Q: What surface does this minibinder cover on its target, a DUF4240 domain-containing protein from Bacillota?

A: It covers one side of a helix and the neighboring loops, where aromatic and methionine side chains lie among several acidic ones. All structures and binding effects discussed here are computed, and none is measured.

Q: The target sequence is MSNDLKMDENEFWKIIDMFDWEHEGDDETVLEEAVNYLSKKSNEEIFAFEDMLSKLLYDLDGVEYAKNIGEYSYVDEEEFFSVDNFLYARCMVIANGRDFYYHVLQHPEEMPKDMEFESLLSISREAYEQKNDEDFDYLPKFDYETYSNKSKWTG

The starting binder, 88 residues long, is MSLSSEEYKEERRQNFKIVRFLFQLLEYPLSPELEAAIEAIVAELVKQNPDKEKLLELVAYAIEIAEEEGQEEVAEGLIEIYEEIKAQ

Backbone model:
Amino acid sequence: MSNDLKMDENEFWKIIDMFDWEHEGDDETVLEEAVNYLSKKSNEEIFAFEDMLSKLLYDLDGVEYAKNIGEYSYVDEEEFFSVDNFLYARCMVIANGRDFYYHVLQHPEEMPKDMEFESLLSISREAYEQKNDEDFDYLPKFDYETYSNKSKWTG
Amino acid sequence: MSLSSEEYKEERRQNFKIVRFLFQLLEYPLSPELEAAIEAIVAELVKQNPDKEKLLELVAYAIEIAEEEGQEEVAEGLIEIYEEIKAQ
């Protein structure tokens, strides 16, 4: 990997594994343990979590994944495609844990259909602001906005 | 029978609860045959419109393999999944 990510990947997935899916539907409650855990880490560790999250989202940013997200899947440049729904579907892949993430990475057709988990994107901000009582404006190492991974969109 | 938008979303959430549980079962040291059987269940569950009868057949097949191979905890987990899908 050309970029050095500071967070141990095992630590990242342990944080994801804190999600309380018994409260699925109440994202604040689902994420509470992870946010509290991160808010007790150093600012550098919170940034490292955001960097790892950005890398994992970036690696799913491609046409092979986008064409498999359900009703609003990518078709071509002329058809409507919700770039935000695709980002939130990629969030759902990560939220389901390490083994599911790497499974989908190798099997793009198994992207979650019509599933979204936008709240994943707020974890670092919530942890930072809870810890510091200051605005979170950190720019992660990877741009995870849809189309940022240009090599995965040329077909 | 068609589902309302909220019923569809709830079904999706329930299916992914099962997917997460199936990946816990894949952490066991399993035969290639049992791994493939469990992965087939995952592949059906992630579809936009999973076929309930097909799911029950896939889970039953995985239970049979797990029992034949002496994987008691995996078989117990798969039986729980079978009953949950059947109750839906």

How do they fit together?

A: The binder's first helix makes most of the contacts, running across target residues N96, D99, F100 and H103. It also reaches the target's loops at W21 and E24 and from P112 to M115. The binder's second helix and the loop after it meet target E110, K113 and D114.

Q: The first trial is A43V, in the binder's second helix. What happens?

A: The modelled interface deteriorates. Binder A43 only grazes target E110, whereas valine packs against it. Extra nonpolar bulk may be a poor match for a charged neighbor, and the starting design remains the running best.

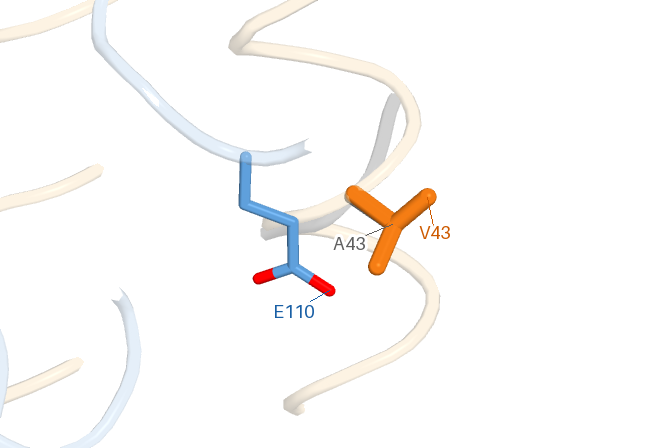
A43V is shown beside target E110, with the old side chain gray, the new one orange and target residues blue. Only one of the repeated predictions is pictured each time, with dashes for its possible hydrogen bonds; the text follows the consensus of the predictions, so the two can differ.

Q: What about V42I, one position earlier?

A: It gives a poorer predicted binder. Isoleucine, like valine, hardly reaches target E110. Elsewhere, packing against target N96 passes from binder R20 to binder F16, so the larger side chain may disturb the first helix indirectly. The mutation is dropped.

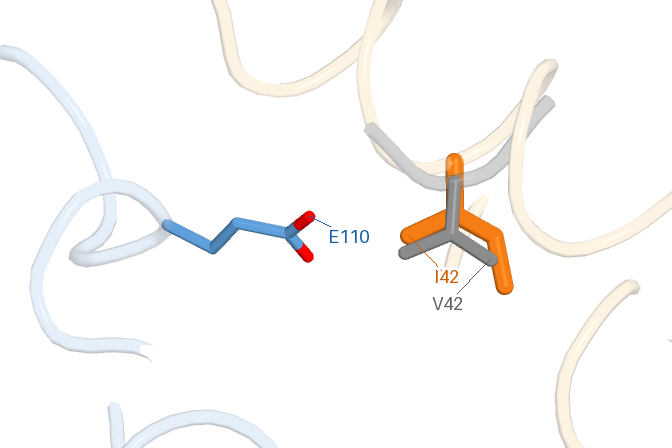
Binder mutation V42I is drawn with target E110.

Q: How does F16M, in the first helix, fare?

A: The modelled interface improves. Binder F16 packs against target F100, P112 and M115. Methionine keeps F100 and M115, gives up P112 and reaches N96. Its flexible, nonpolar chain probably follows this uneven patch better than a rigid ring. The F16M design becomes the running best.

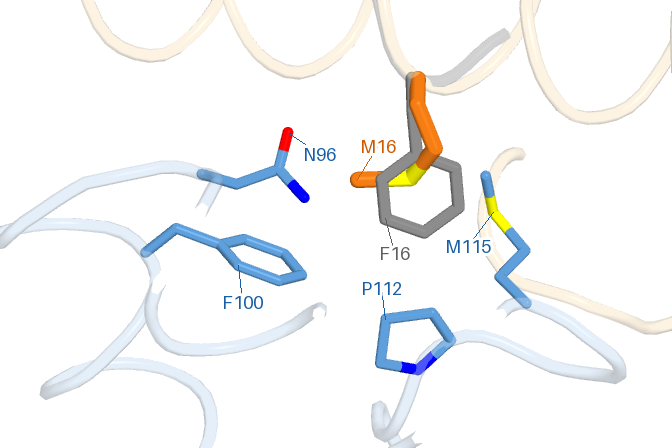
F16M appears among target N96, F100, P112 and M115.

Q: And F23H, further along that helix?

A: That is predicted to be severely damaging. In the running best, binder F23 lies against target D99, F100 and H103. With histidine, no reliable binding arrangement emerges. A smaller, more polar ring presumably covers this partly aromatic surface less well, so F23 stays.

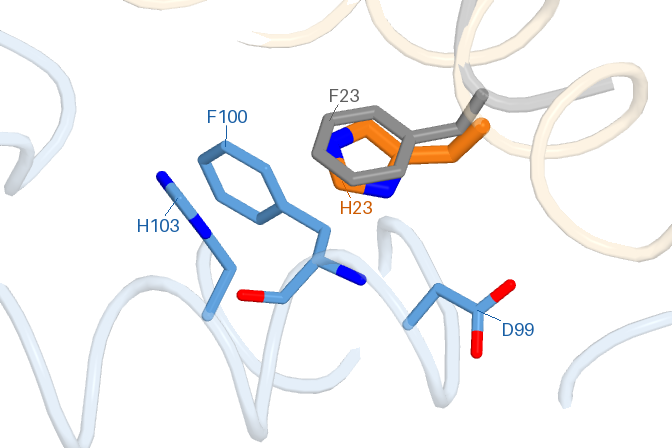
F23H is shown with target D99, F100 and H103.

Q: What does R20V do?

A: It makes a far poorer predicted binder. Binder R20 packs against target W21 and N96, hydrogen bonds to N96 and forms a salt bridge with E24. The valine variant cannot be placed on the target with confidence, plausibly because a short hydrocarbon offers neither the reach nor the polar interactions. Arginine is kept.

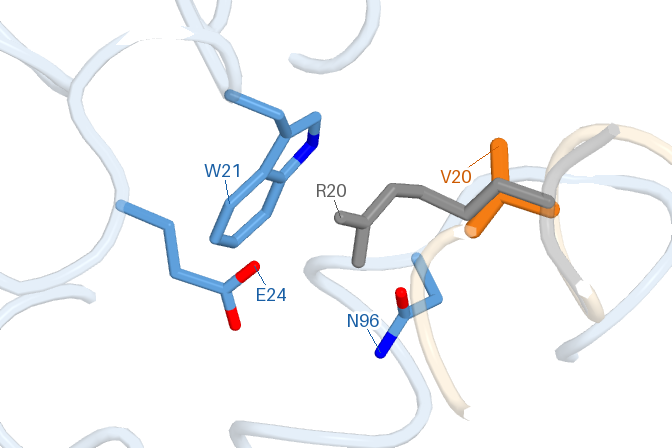
R20V, laid onto the earlier design's pose, is shown with target W21, E24 and N96.

Q: Next is E80D, in the fourth helix. What is the result?

A: It is predicted to be tolerated, with essentially no change. Neither glutamate nor the shorter aspartate makes lasting contact with the target, and the negative charge is preserved. The running best keeps E80.

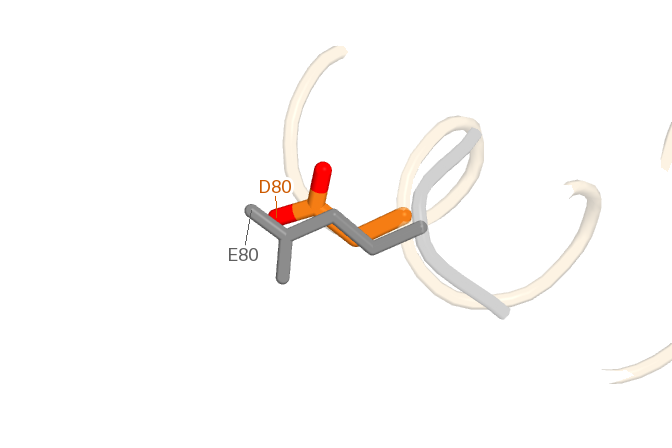
E80D is shown with no target residue near enough to draw.

Q: How does R20L compare with the running best?

A: The modelled interface deteriorates sharply, leaving the binder's placement uncertain. Leucine suits helices and could in principle pack on target W21, but it cannot pair with E24 or hydrogen bond to N96. Nonpolar bulk alone seems insufficient here.

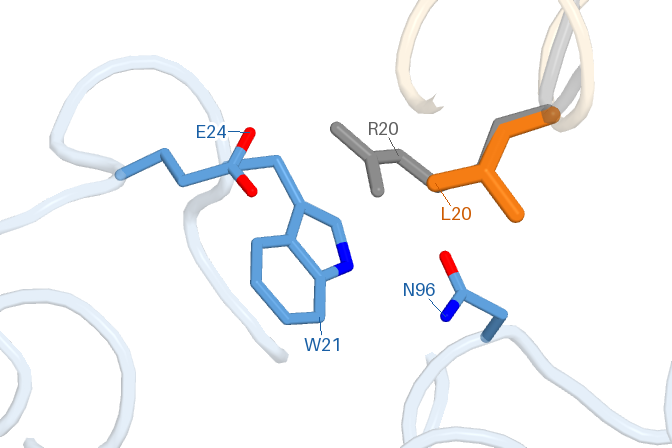
Target W21, E24 and N96 surround R20L, overlaid on the earlier design's pose.

Q: What about R20E?

A: It is computed to be highly unfavorable, and no dependable complex results. Glutamate would put a negative charge near target E24, where arginine supplies a positive one. Repulsion may add to the cost, although the uncharged replacements suggest that losing arginine is damaging enough.

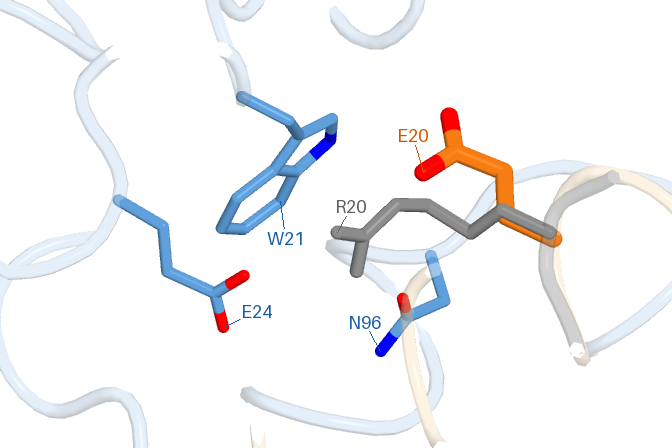
R20E is superimposed on the earlier design's pose beside target W21, E24 and N96.

Q: And R20I?

A: This too is a much poorer predicted binder, with no well-defined position on the target. Isoleucine branches close to the backbone and has no polar tip, so it probably cannot span target W21, E24 and N96 as arginine does.

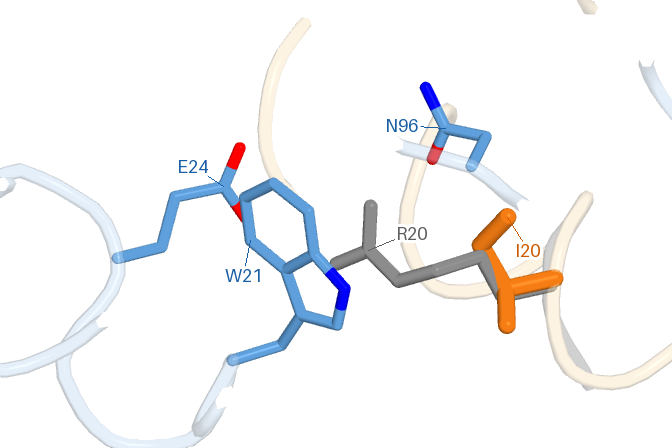
R20I is set on the earlier design's pose, with target W21, E24 and N96.

Q: What comes of R13Q, also in the first helix?

A: The predicted effect is about neutral. Binder R13 packs against target E24 without a salt bridge, and glutamine does the same. The positive charge appears dispensable at this position, but removing it brings no clear gain, so R13 remains.

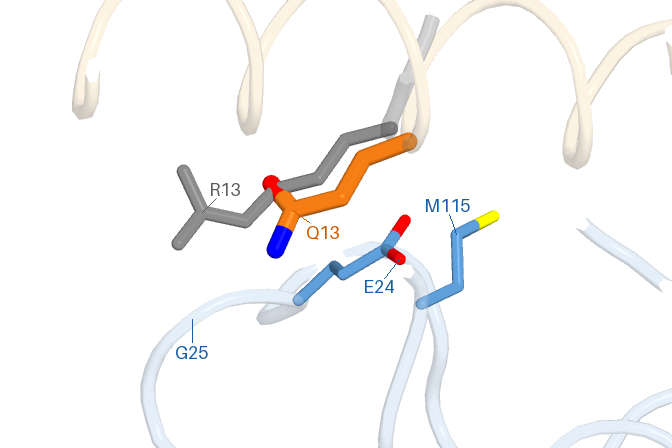
R13Q is drawn near target E24, G25 and M115.

Q: How does R20H turn out?

A: It is predicted to be very damaging, and the binding arrangement is unresolved. Histidine can form hydrogen bonds and stack on aromatic rings, but it is shorter than arginine and mostly uncharged at neutral pH. That likely leaves target E24 without its salt-bridge partner.

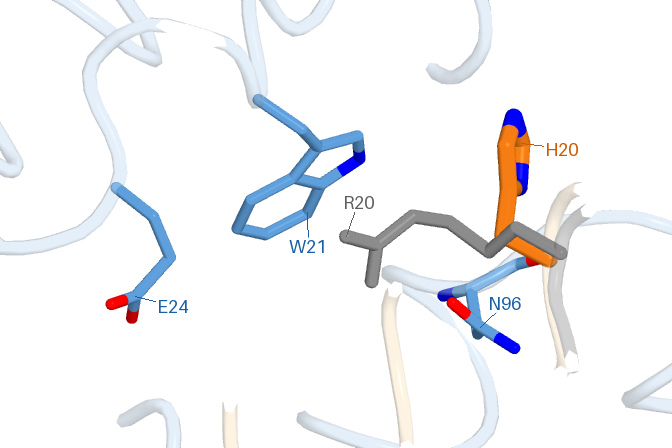
R20H appears with target W21, E24 and N96.

Q: What happens with R12E, earlier in the same helix?

A: The modelled interface deteriorates. Binder R12 hydrogen bonds to the backbone of target K113 and packs against M115. Glutamate keeps the packing, but cannot donate that hydrogen bond and brings a like charge near target D114. Binder Y8 also loses its hydrogen bond and packing with D114, and binder Q48 stops packing on K113. Repulsion may be loosening this whole edge, and the mutation is set aside.

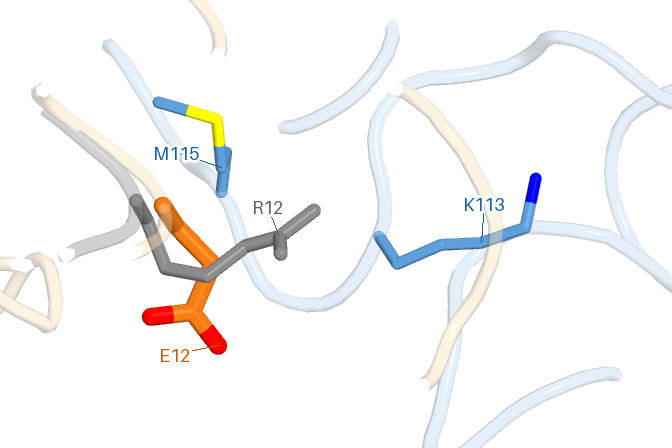
R12E is shown next to target K113 and M115.

Q: What about R20T?

A: The outcome is computed to be strongly unfavorable, with no trustworthy placement of the binder. Threonine has a hydroxyl, but on a short, neutral side chain that is unlikely to reproduce arginine's links to target N96 and E24. The running best is unchanged.

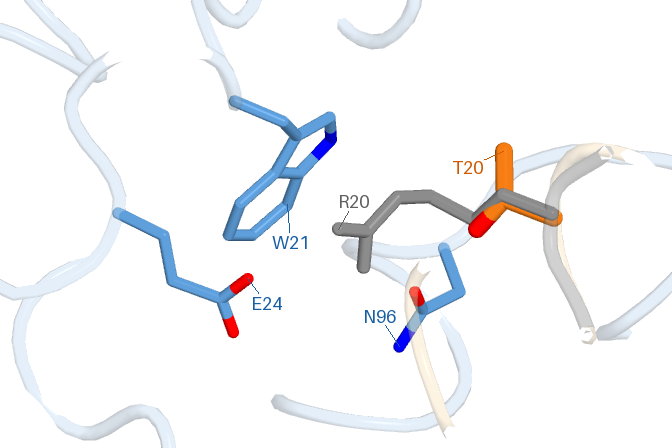
R20T, mapped onto the earlier design's pose, is drawn with target W21, E24 and N96.

Q: How does E39Q, in the second helix, fare?

A: It yields a poorer predicted binder. In the running best, binder E39 packs against target H103, while glutamine makes no persistent contact with the target. The two are similar in size, so the carboxylate may help hold the side chain by the histidine. E39 stays.

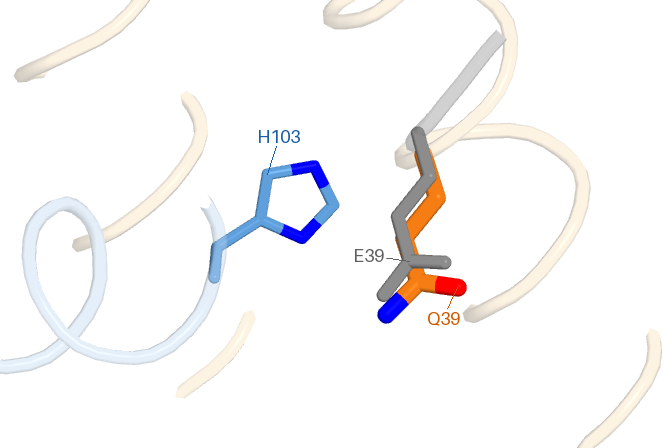
E39Q is pictured with target H103.

Q: And R12Q?

A: It is predicted to be advantageous. Like arginine, glutamine hydrogen bonds to the backbone of target K113 and packs against M115, so these contacts do not explain the gain. Alongside R12E, the result suggests that this position needs no positive charge, but benefits from a hydrogen-bond donor and suffers from an acid. R12Q joins F16M in the running best.

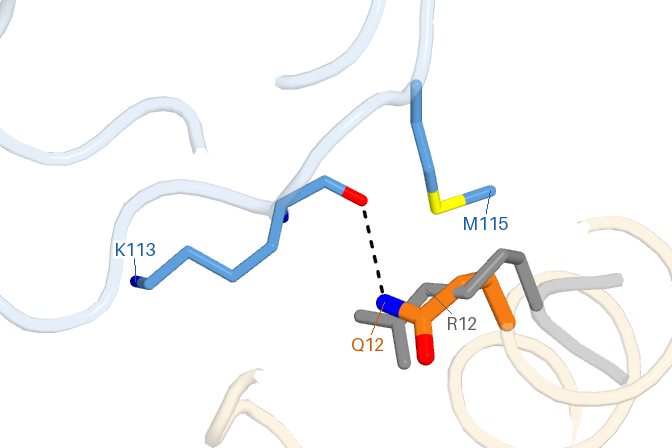
R12Q is drawn beside target K113 and M115.

Q: Which design is best overall?

A: The one carrying R12Q/F16M, a far better predicted binder than the start. Its sequence is MSLSSEEYKEEQRQNMKIVRFLFQLLEYPLSPELEAAIEAIVAELVKQNPDKEKLLELVAYAIEIAEEEGQEEVAEGLIEIYEEIKAQ

Its interface is modelled with confidence. Binder M16 here touches target P112 as well as N96, F100 and M115. Binder K9 hydrogen bonds to the backbone of target D114 and forms a salt bridge with E116, and binder Q48 also packs against target G70.

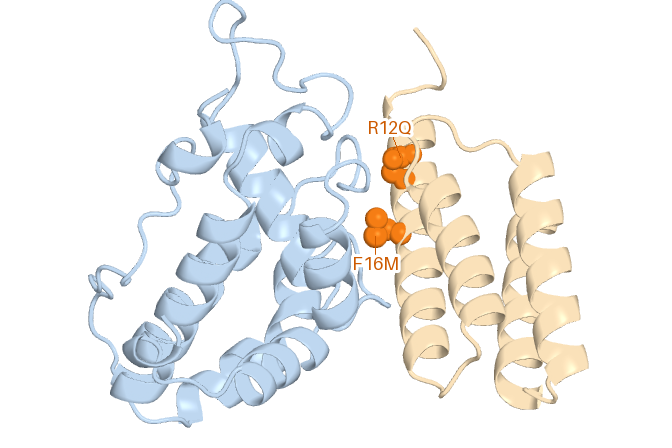
The whole final complex shows the target in pale blue, the binder in pale orange and the side chains that differ from the start as orange spheres.

Q: What does this target want from a binder?

A: The predictions favor a helix presenting arginine at binder position 20 to target W21, E24 and N96, and phenylalanine at 23 to target D99, F100 and H103. Every replacement tried at these positions is heavily penalized. They also favor flexible, nonpolar methionine at 16, neutral glutamine at 12 against the target's K113 backbone, and glutamate at 39 beside target H103.

Binder Y8, K9, V19, V46 and Q48 add contacts, though their importance is untested, while positions 13 and 80 accept the substitutions tried. The predictions argue against an acid at 12 near target D114, added bulk at 42 or 43 near target E110, histidine at 23, and shorter side chains without a positive charge at 20.